# Designing a nanobody against peptidase M15A

The target is bacterial peptidase M15A, possibly a single domain of it: MNLSLNFSTDELETSQTAIRAGRPNKIPTHLLPNAKHLAQTILQPLRDYVMRPVFVTSGFRSGWLNRKVGGSPASAHVLALAADLVVTGMTPMQVCDLIDRIDLPYDQLIYEFGRWTHVSAAEPGKVPRRQKLTIGWRGNEVVTLAGFVPIIDGVIV

The starting binder is a nanobody, numbered sequentially along its chain: EVKLVESGGGLVQPGGSLRLSCAASGSIFSDGLSGWYRQTPGKQRDLVADIIGASITYYGDSVKGRFTISRDNTKNTVYLQMNSLKPEDTAVYYCYGLNASKVLYWGQGTQVTVSS

Structure prediction before any mutation:
């Protein structure tokens, strides 16, 4: 099902864990409005601006999948409101800066481990928080900081 | 509980090859970030290579073109193929993985020694 010109339910549903388990990871009908909202207000405008591939490395996670990969029960991925993504030819920091600079209506925008951008939308009709975060490690611990902070080899600098 | 088990280290001559393996007891590697760090005595860990999902890879500058990271979807295993090995590649190589809640898992490390 197409959610926007360049994004479909298949792309948000893709999971190697689900494939290996032989179990479906399908966005339920009641969450399709959320998936459309994320794609139309954030993913598609980003794709239109960069004019290059935007790869969703993790999108929707069904309850069983989220538990299997160790995700939080409160994750926006479970609500079809979040995507982890990379953009061909751009660093994740550059992608975070771009999403913020072109004023896309994100709820959370997270620079994670120097390797991907996590972006979420607020539910349709709700005011987004526009929260900017960095997640990385310091020593052997995972830490979260406000704003976009440089990361080298997974380590917050 | 997730457990990471490395194998494939050893002694090799300069210009030789080794293949490191890291098997996980859970599904941590299939959709998440996983890869390899290395550490020499008295130095900080270097990120060697990592992979996200099926195909998004990163390589450190000193190993790019010589090392290849890959994932076996059927065995929950991440591989590091190391070709054209140099003495400066001598280190303990650690596998790591990150689950969807950002919990970090490390292997015990495997020694790679490149010496004539």
């Amino acid at each position: 099902m197409n959610l926007s010109l360049n994004f479909s339910t298949d792309e948000l549903e893709t999971s190697q864990t689900a494939i290996r388990a032989g179990r479906p990871n399908k966005i339920p009908t009641h969450l399709l409005p959320n998936a459309k909202h994320l794609a139309q207000t954030i993913l598609q405008p980003l794709r239109d601006y960069v004019m290059r591939p935007v790869f969703v490395t993790s999108g929707f996670r069904s309850g069983w999948l989220n538990r299997k990969v160790g995700g939080s029960p409160a994750s926006a991925h479970v609500l079809a409101l979040a995507a982890d993504l990379v953009v061909t030819g751009m660093t994740p920091m550059q992608v975070c800066d771009l999403i913020d600079r072109i004023d896309l209506p994100y709820d959370q925008l997270i620079y994670e481990f120097g390797r991907w951008t996590h972006v979420s939308a607020a539910e349709p009709g709700k005011v987004p928080r526009r929260q900017k975060l960095t997640i990385g490690w310091r020593g052997n611990e995972v830490v979260t900081l406000a704003g976009f902070v440089p990361i080298i080899d997974g380590v917050i600098v | 509980e997730v457990k990471l088990v490395e194998s494939g280290g050893g002694l090799v001559q300069p210009g030789g090859s080794l293949r490191l393996s890291c098997a996980a007891s859970g599904s941590i590697f299939s959709d998440g970030l996983s890869g390899w760090y290395r550490q020499t005595p008295g130095k900080q860990r270097d990120l060697v290579a990592d992979i996200i999902g099926a195909s998004i890879t990163y390589y450190g500058d000193s190993v790019k073109g010589r090392f290849t990271i890959s994932r076996d979807n059927t065995k929950n295993t991440v591989y590091l193929q190391m070709n054209s090995l140099k003495p400066e590649d001598t280190a303990v190589y650690y596998c790591y993985g990150l689950n969807a809640s950002k919990v970090l898992y490390w292997g015990q490390g495997t020694q790679v020694t490149v010496s004539s």

Every structure and outcome here is a computed prediction, and none has been tested by experiment.

## CDR1, CDR2 and the surface around the target's R115

Would three edits to the starting binder, S to V at position 30, L to K at position 33 and D to S at position 50, be a gain or a loss for binding? A large predicted loss. In the starting design, S30 hydrogen bonds to the target's R20, L33 rests against its R115 and W116, and D50 forms a salt bridge with R115. The variant cannot be placed reliably on the target. Removing an acid and adding a positive charge beside R115 may be responsible, though the edits cannot be judged separately.

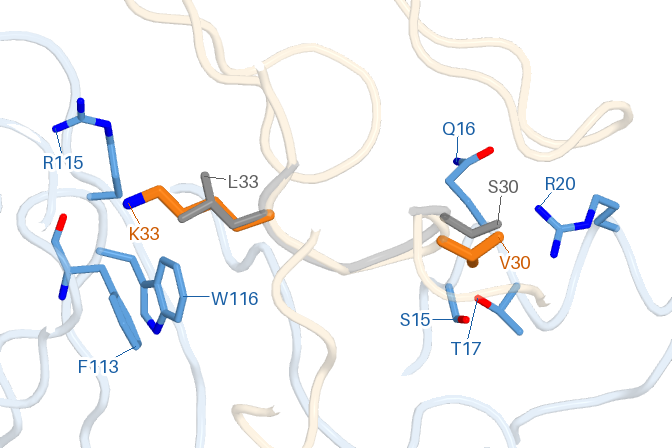
L to K at position 33 and S to V at position 30, laid onto the earlier pose near the target's T17, R20, R115 and W116, with old side chains gray, new ones orange and target residues blue. In every panel, a dashed line is a polar contact in that particular model; the description keeps to bonds found in a majority of the models.

How does I to L at position 52 compare with the incumbent, the best design so far? It is predicted to bind better, and takes over. In CDR2, isoleucine lies against the target's T57 and R115, while leucine lies against T57 and W116. Moving the branch one carbon outward may fit this nonpolar side chain better to the tryptophan.

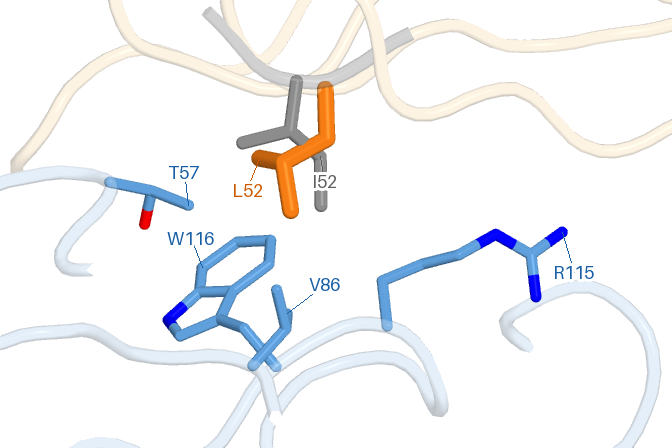
I to L at position 52, with the target's T57, R115 and W116.

What would you anticipate from D to G at position 31, D to W at position 50 and Y to R at position 58? A steep decline in predicted binding. The binder's D31 hydrogen bonds to the target's S15, T17 and Q16 backbone, while D50 and Y58 both meet R115. No trustworthy pose emerges for the variant. Plausibly it suffers from losing two polar anchors and bringing one arginine up to another.

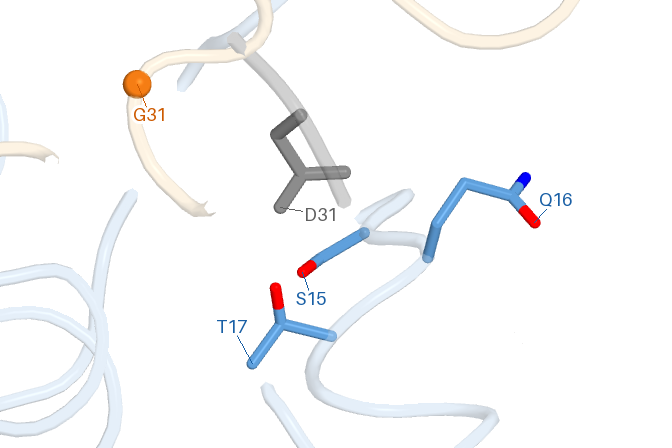
D to G at position 31, laid onto the earlier pose beside the target's S15, Q16 and T17.

What is the expected outcome of S to G at position 30, A to Y at position 54 and L to R at position 104? Binding is likely improved, and all three edits carry forward. Serine sat against the target's Q16 and T17, whereas glycine only grazes T17. Tyrosine reaches the target's Q16, where alanine had no consistent partner. Arginine, with its long nonpolar stem, takes leucine's place on the target's W137, although the binder's Y37 and Y96 lose their packing there. The added tyrosine surface may help, but no edit can claim the credit alone.

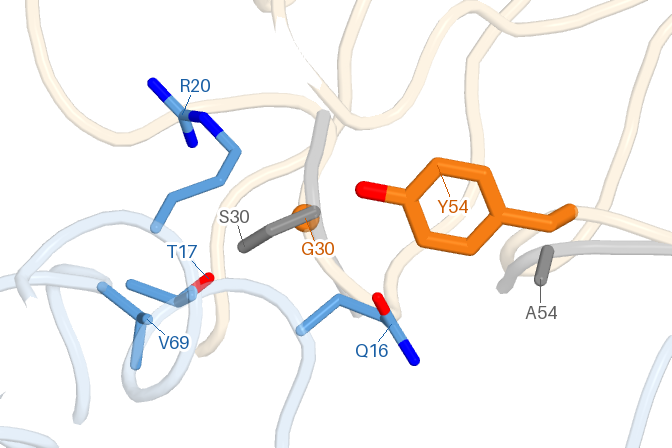
S to G at position 30 and A to Y at position 54, near the target's Q16, T17 and R20.

## CDR3 and the target's loops and strands

Do L to R at position 33, S to D at position 101 and R to T at position 104 add up to a gain or a loss? A heavy loss is predicted. In the incumbent, L33 covers the target's R115 and W116, S101 hydrogen bonds to the backbone of its G70 and S72, and R104 lies on its W137. The variant's placement is too uncertain to give new contacts. As in the first round, a positive charge at position 33 is a suspect, since it could repel R115.

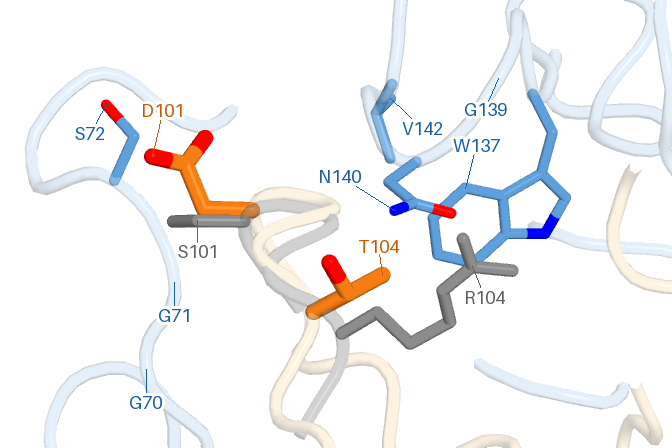
S to D at position 101 and R to T at position 104, with the target's G70, S72 and W137.

How does K to H at position 102 measure up in predicted affinity? It outperforms the incumbent and replaces it. Lysine forms a salt bridge with the target's E112 and touches F113 and V142. Histidine trades the salt bridge for a hydrogen bond to E112, keeps both other contacts and adds I135. A flat ring with polar nitrogens seems well suited to an acid surrounded by nonpolar residues.

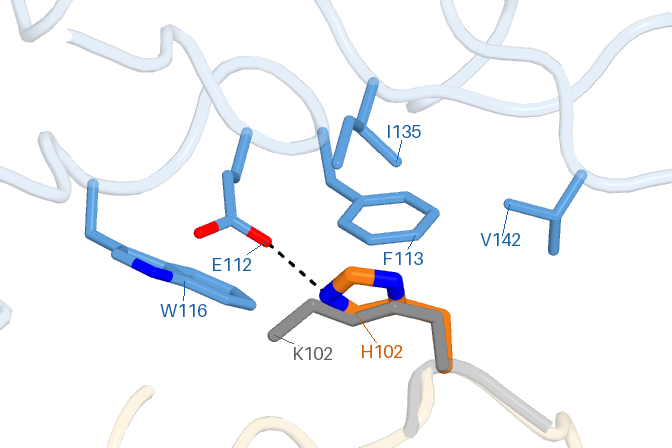
K to H at position 102, among the target's E112, F113, I135 and V142.

## Across the CDR1 and CDR2 face

If you tried G to W at position 30, Y to R at position 54 and I to L at position 56, what would you expect? A sharp drop in predicted binding. Despite its bulk, tryptophan only brushes the target's T17, and arginine gives up most of tyrosine's contact with Q16. Leucine stays on the target's V86 and adds a backbone hydrogen bond to R115, while the binder's Y58 loses its bond to that residue's backbone. These mixed changes do not single out a cause.

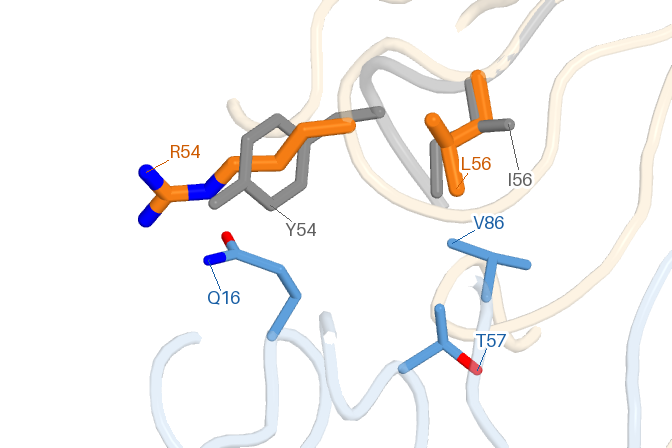
I to L at position 56 and Y to R at position 54, with the target's Q16, T57 and V86.

What is the likely result of L to F at position 52, Y to T at position 58 and Y to E at position 96? Binding is expected to be badly impaired. Phenylalanine keeps leucine's partners, the target's T57 and W116. Threonine still touches and hydrogen bonds to the target's R115, but glutamate nearly loses the contact Y96 makes with its W137. Replacing a ring with a charge beside that tryptophan may be costly, though any of the edits could contribute.

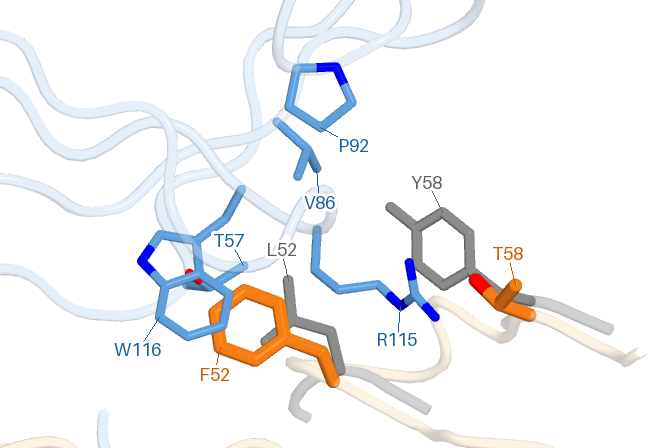
L to F at position 52 and Y to T at position 58, with the target's T57, R115 and W116.

## CDR1 beside the target's K68

Would S to R at position 27 be a gain or a loss? A predicted loss. Serine sits against the target's K68 and hydrogen bonds to its backbone. Arginine keeps the contact but drops the bond, and brings a long, positive side chain close to a lysine.

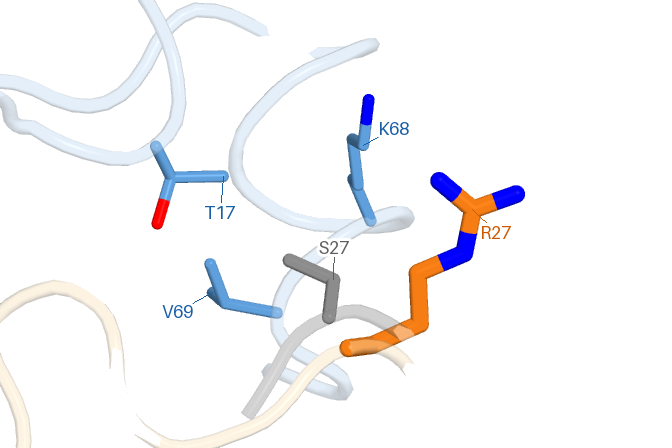
S to R at position 27, near the target's T17, K68 and V69.

How does S to A at position 27 compare with the incumbent? Its predicted affinity is a close match, and serine stays. Alanine also touches the target's K68 without the hydrogen bond. That bond therefore seems dispensable, which points to size or charge as arginine's problem.

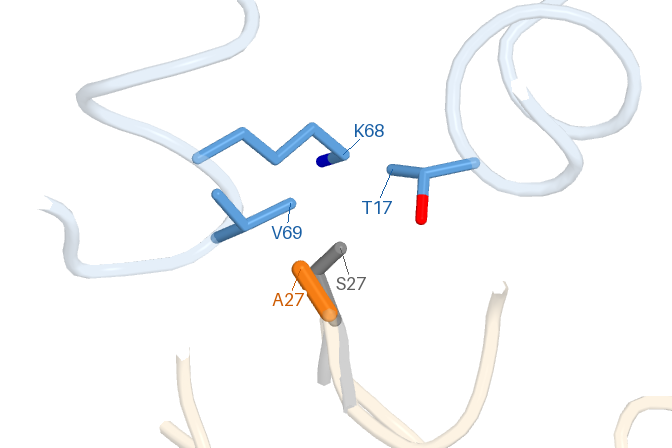
S to A at position 27, near the target's T17, K68 and V69.

What would you anticipate from N in place of S, again at position 27? A decline in predicted binding. The S to N edit loses the same hydrogen bond, keeps contact with the target's K68 and adds T17. Since asparagine is neutral, small size is the simplest preference that fits all three substitutions.

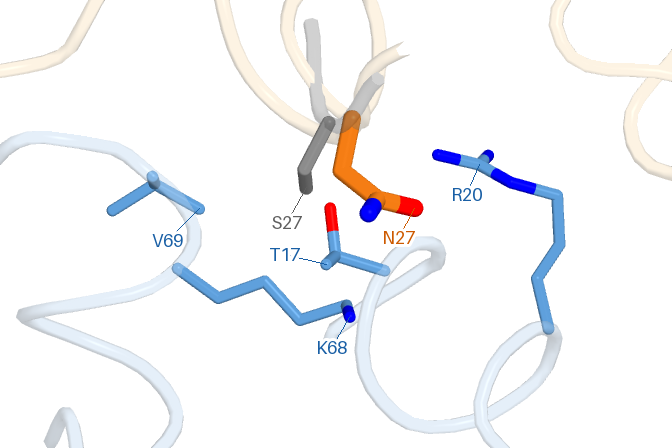
S to N at position 27, with the target's T17, R20 and K68.

## CDR2 along the target's F55 and T57

What outcome is expected from L to M at position 52? Binding is likely much weaker. Methionine meets the same target residues, T57 and W116, and the binder's D31 even gains hydrogen bonds to the target's T17. The contacts do not explain the drop, though leucine's compact, branched shape may matter.

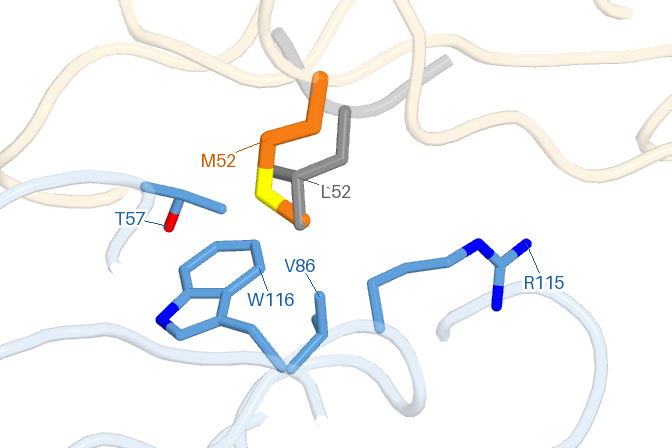
L to M at position 52, with the target's T57, R115 and W116.

Is G to P at position 53 a gain or a loss? A predicted gain, giving a new incumbent. Glycine has no lasting contact, whereas proline rests on the target's T57. Its neighbors adjust too: the binder's L52 adds the target's R115, and Y54 moves from Q16 to F55 and T57. Proline restricts the backbone, so it may hold the loop in a shape that suits this surface.

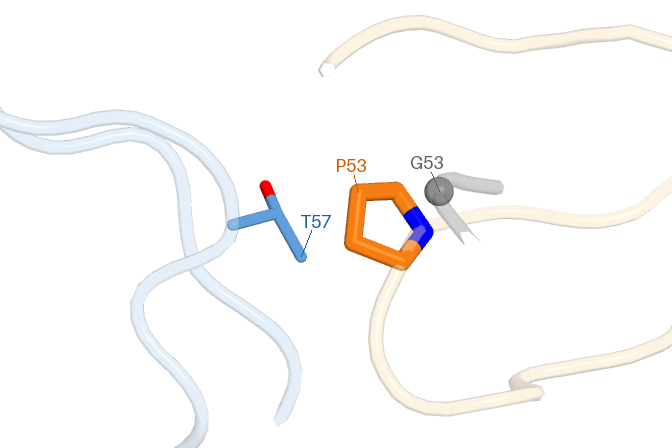
G to P at position 53, beside the target's T57.

Where does Y to W at position 58 stand against the incumbent? It is about level in predicted affinity, and tyrosine is kept. Both rings lie against the target's R115, but only tyrosine hydrogen bonds to its backbone. Either the bond adds little or the larger ring makes up for it.

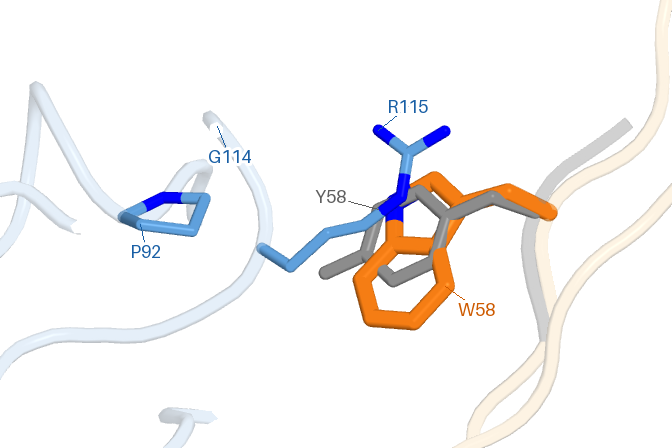
Y to W at position 58, with the target's P92, G114 and R115.

If you made the edit Y to L at position 54, what would happen? Essentially no change in predicted binding, so the incumbent remains. Tyrosine touches the target's F55 and T57, and leucine only F55. Nonpolar contact with that phenylalanine may be enough, with no need for a ring.

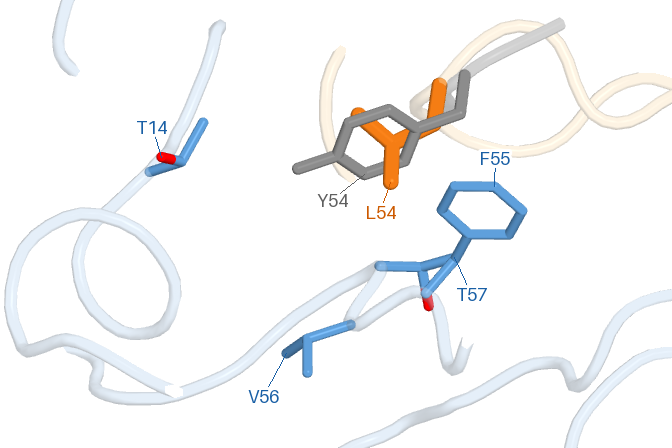
Y to L at position 54, with the target's F55, V56 and T57.

## Polar and aromatic partners of CDR2 and CDR3

What is the expected effect of S to V at position 101? Binding is likely impaired. Serine makes backbone and side-chain hydrogen bonds to the main chain of the target's G70 and S72. Valine lies along G70, G71 and S72 but makes none of these bonds. This exposed backbone appears to need a hydrogen-bonding partner more than nonpolar cover.

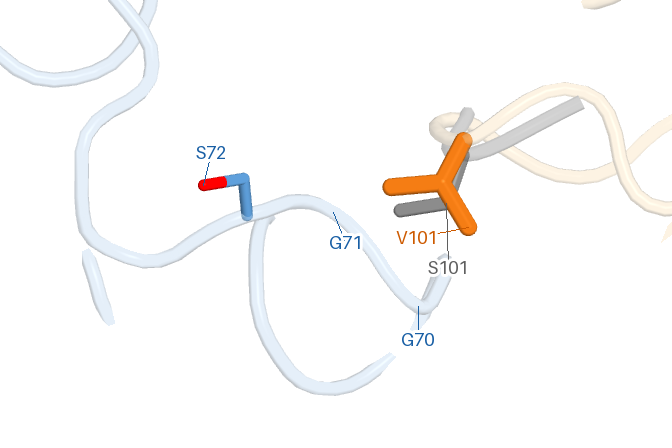
S to V at position 101, along the target's G70, G71 and S72.

Would D to N at position 50, Y to G at position 54 and R to T at position 104 be a gain or a loss? A large predicted loss, and the incumbent stands. Asparagine reduces the salt bridge with the target's R115 to a hydrogen bond, and glycine abandons its F55 and T57. Threonine still touches the target's W137 and adds a hydrogen bond to it. The first two edits look the likelier causes, but neither is tested alone.

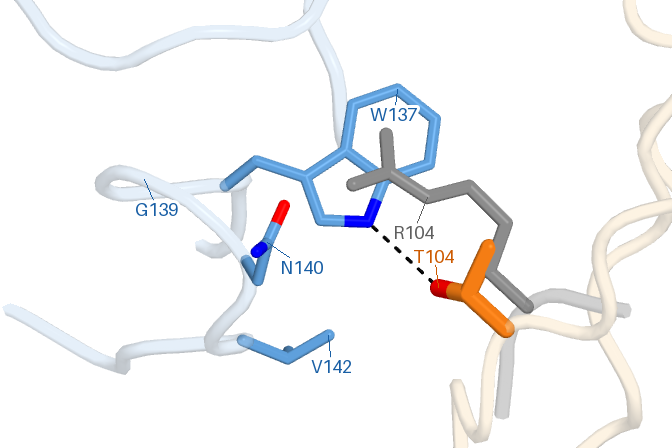
R to T at position 104, with the target's W137, G139, N140 and V142.

## What this target wants from a binder

The best design carries G30, L52, P53, Y54, H102 and R104. It is predicted to bind far better than the start, with a confidently modelled interface.

Its sequence is: EVKLVESGGGLVQPGGSLRLSCAASGSIFGDGLSGWYRQTPGKQRDLVADILPYSITYYGDSVKGRFTISRDNTKNTVYLQMNSLKPEDTAVYYCYGLNASHVRYWGQGTQVTVSS

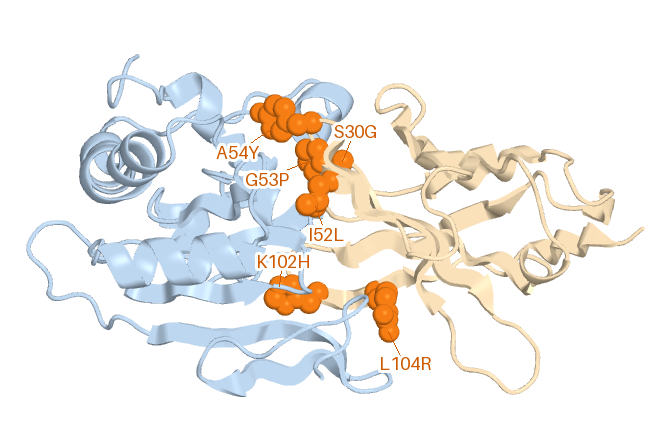
The final complex, with the target pale blue, the binder pale orange and the side chains that differ from the start as orange spheres.

The predictions favor a closely fitted, largely nonpolar CDR2: leucine at position 52 against the target's R115 and W116, proline at 53 on T57, and tyrosine or leucine at 54 on F55. Position 58 accepts tyrosine or tryptophan against R115. In CDR3, they favor histidine at 102, between the target's E112 and its nonpolar neighbors, and serine at 101 for the backbone of G70 and S72. In CDR1, position 27 does best as serine or alanine.

The binder's D31, L33 and D50 also look worth keeping, for the target's S15 to T17 stretch and the surface around R115, as does R104 on W137. That advice is less certain, because these positions change only alongside others. The predictions argue directly against methionine at 52, valine at 101 and arginine or asparagine at 27, and more tentatively against adding positive charge or removing the acid beside the target's R115.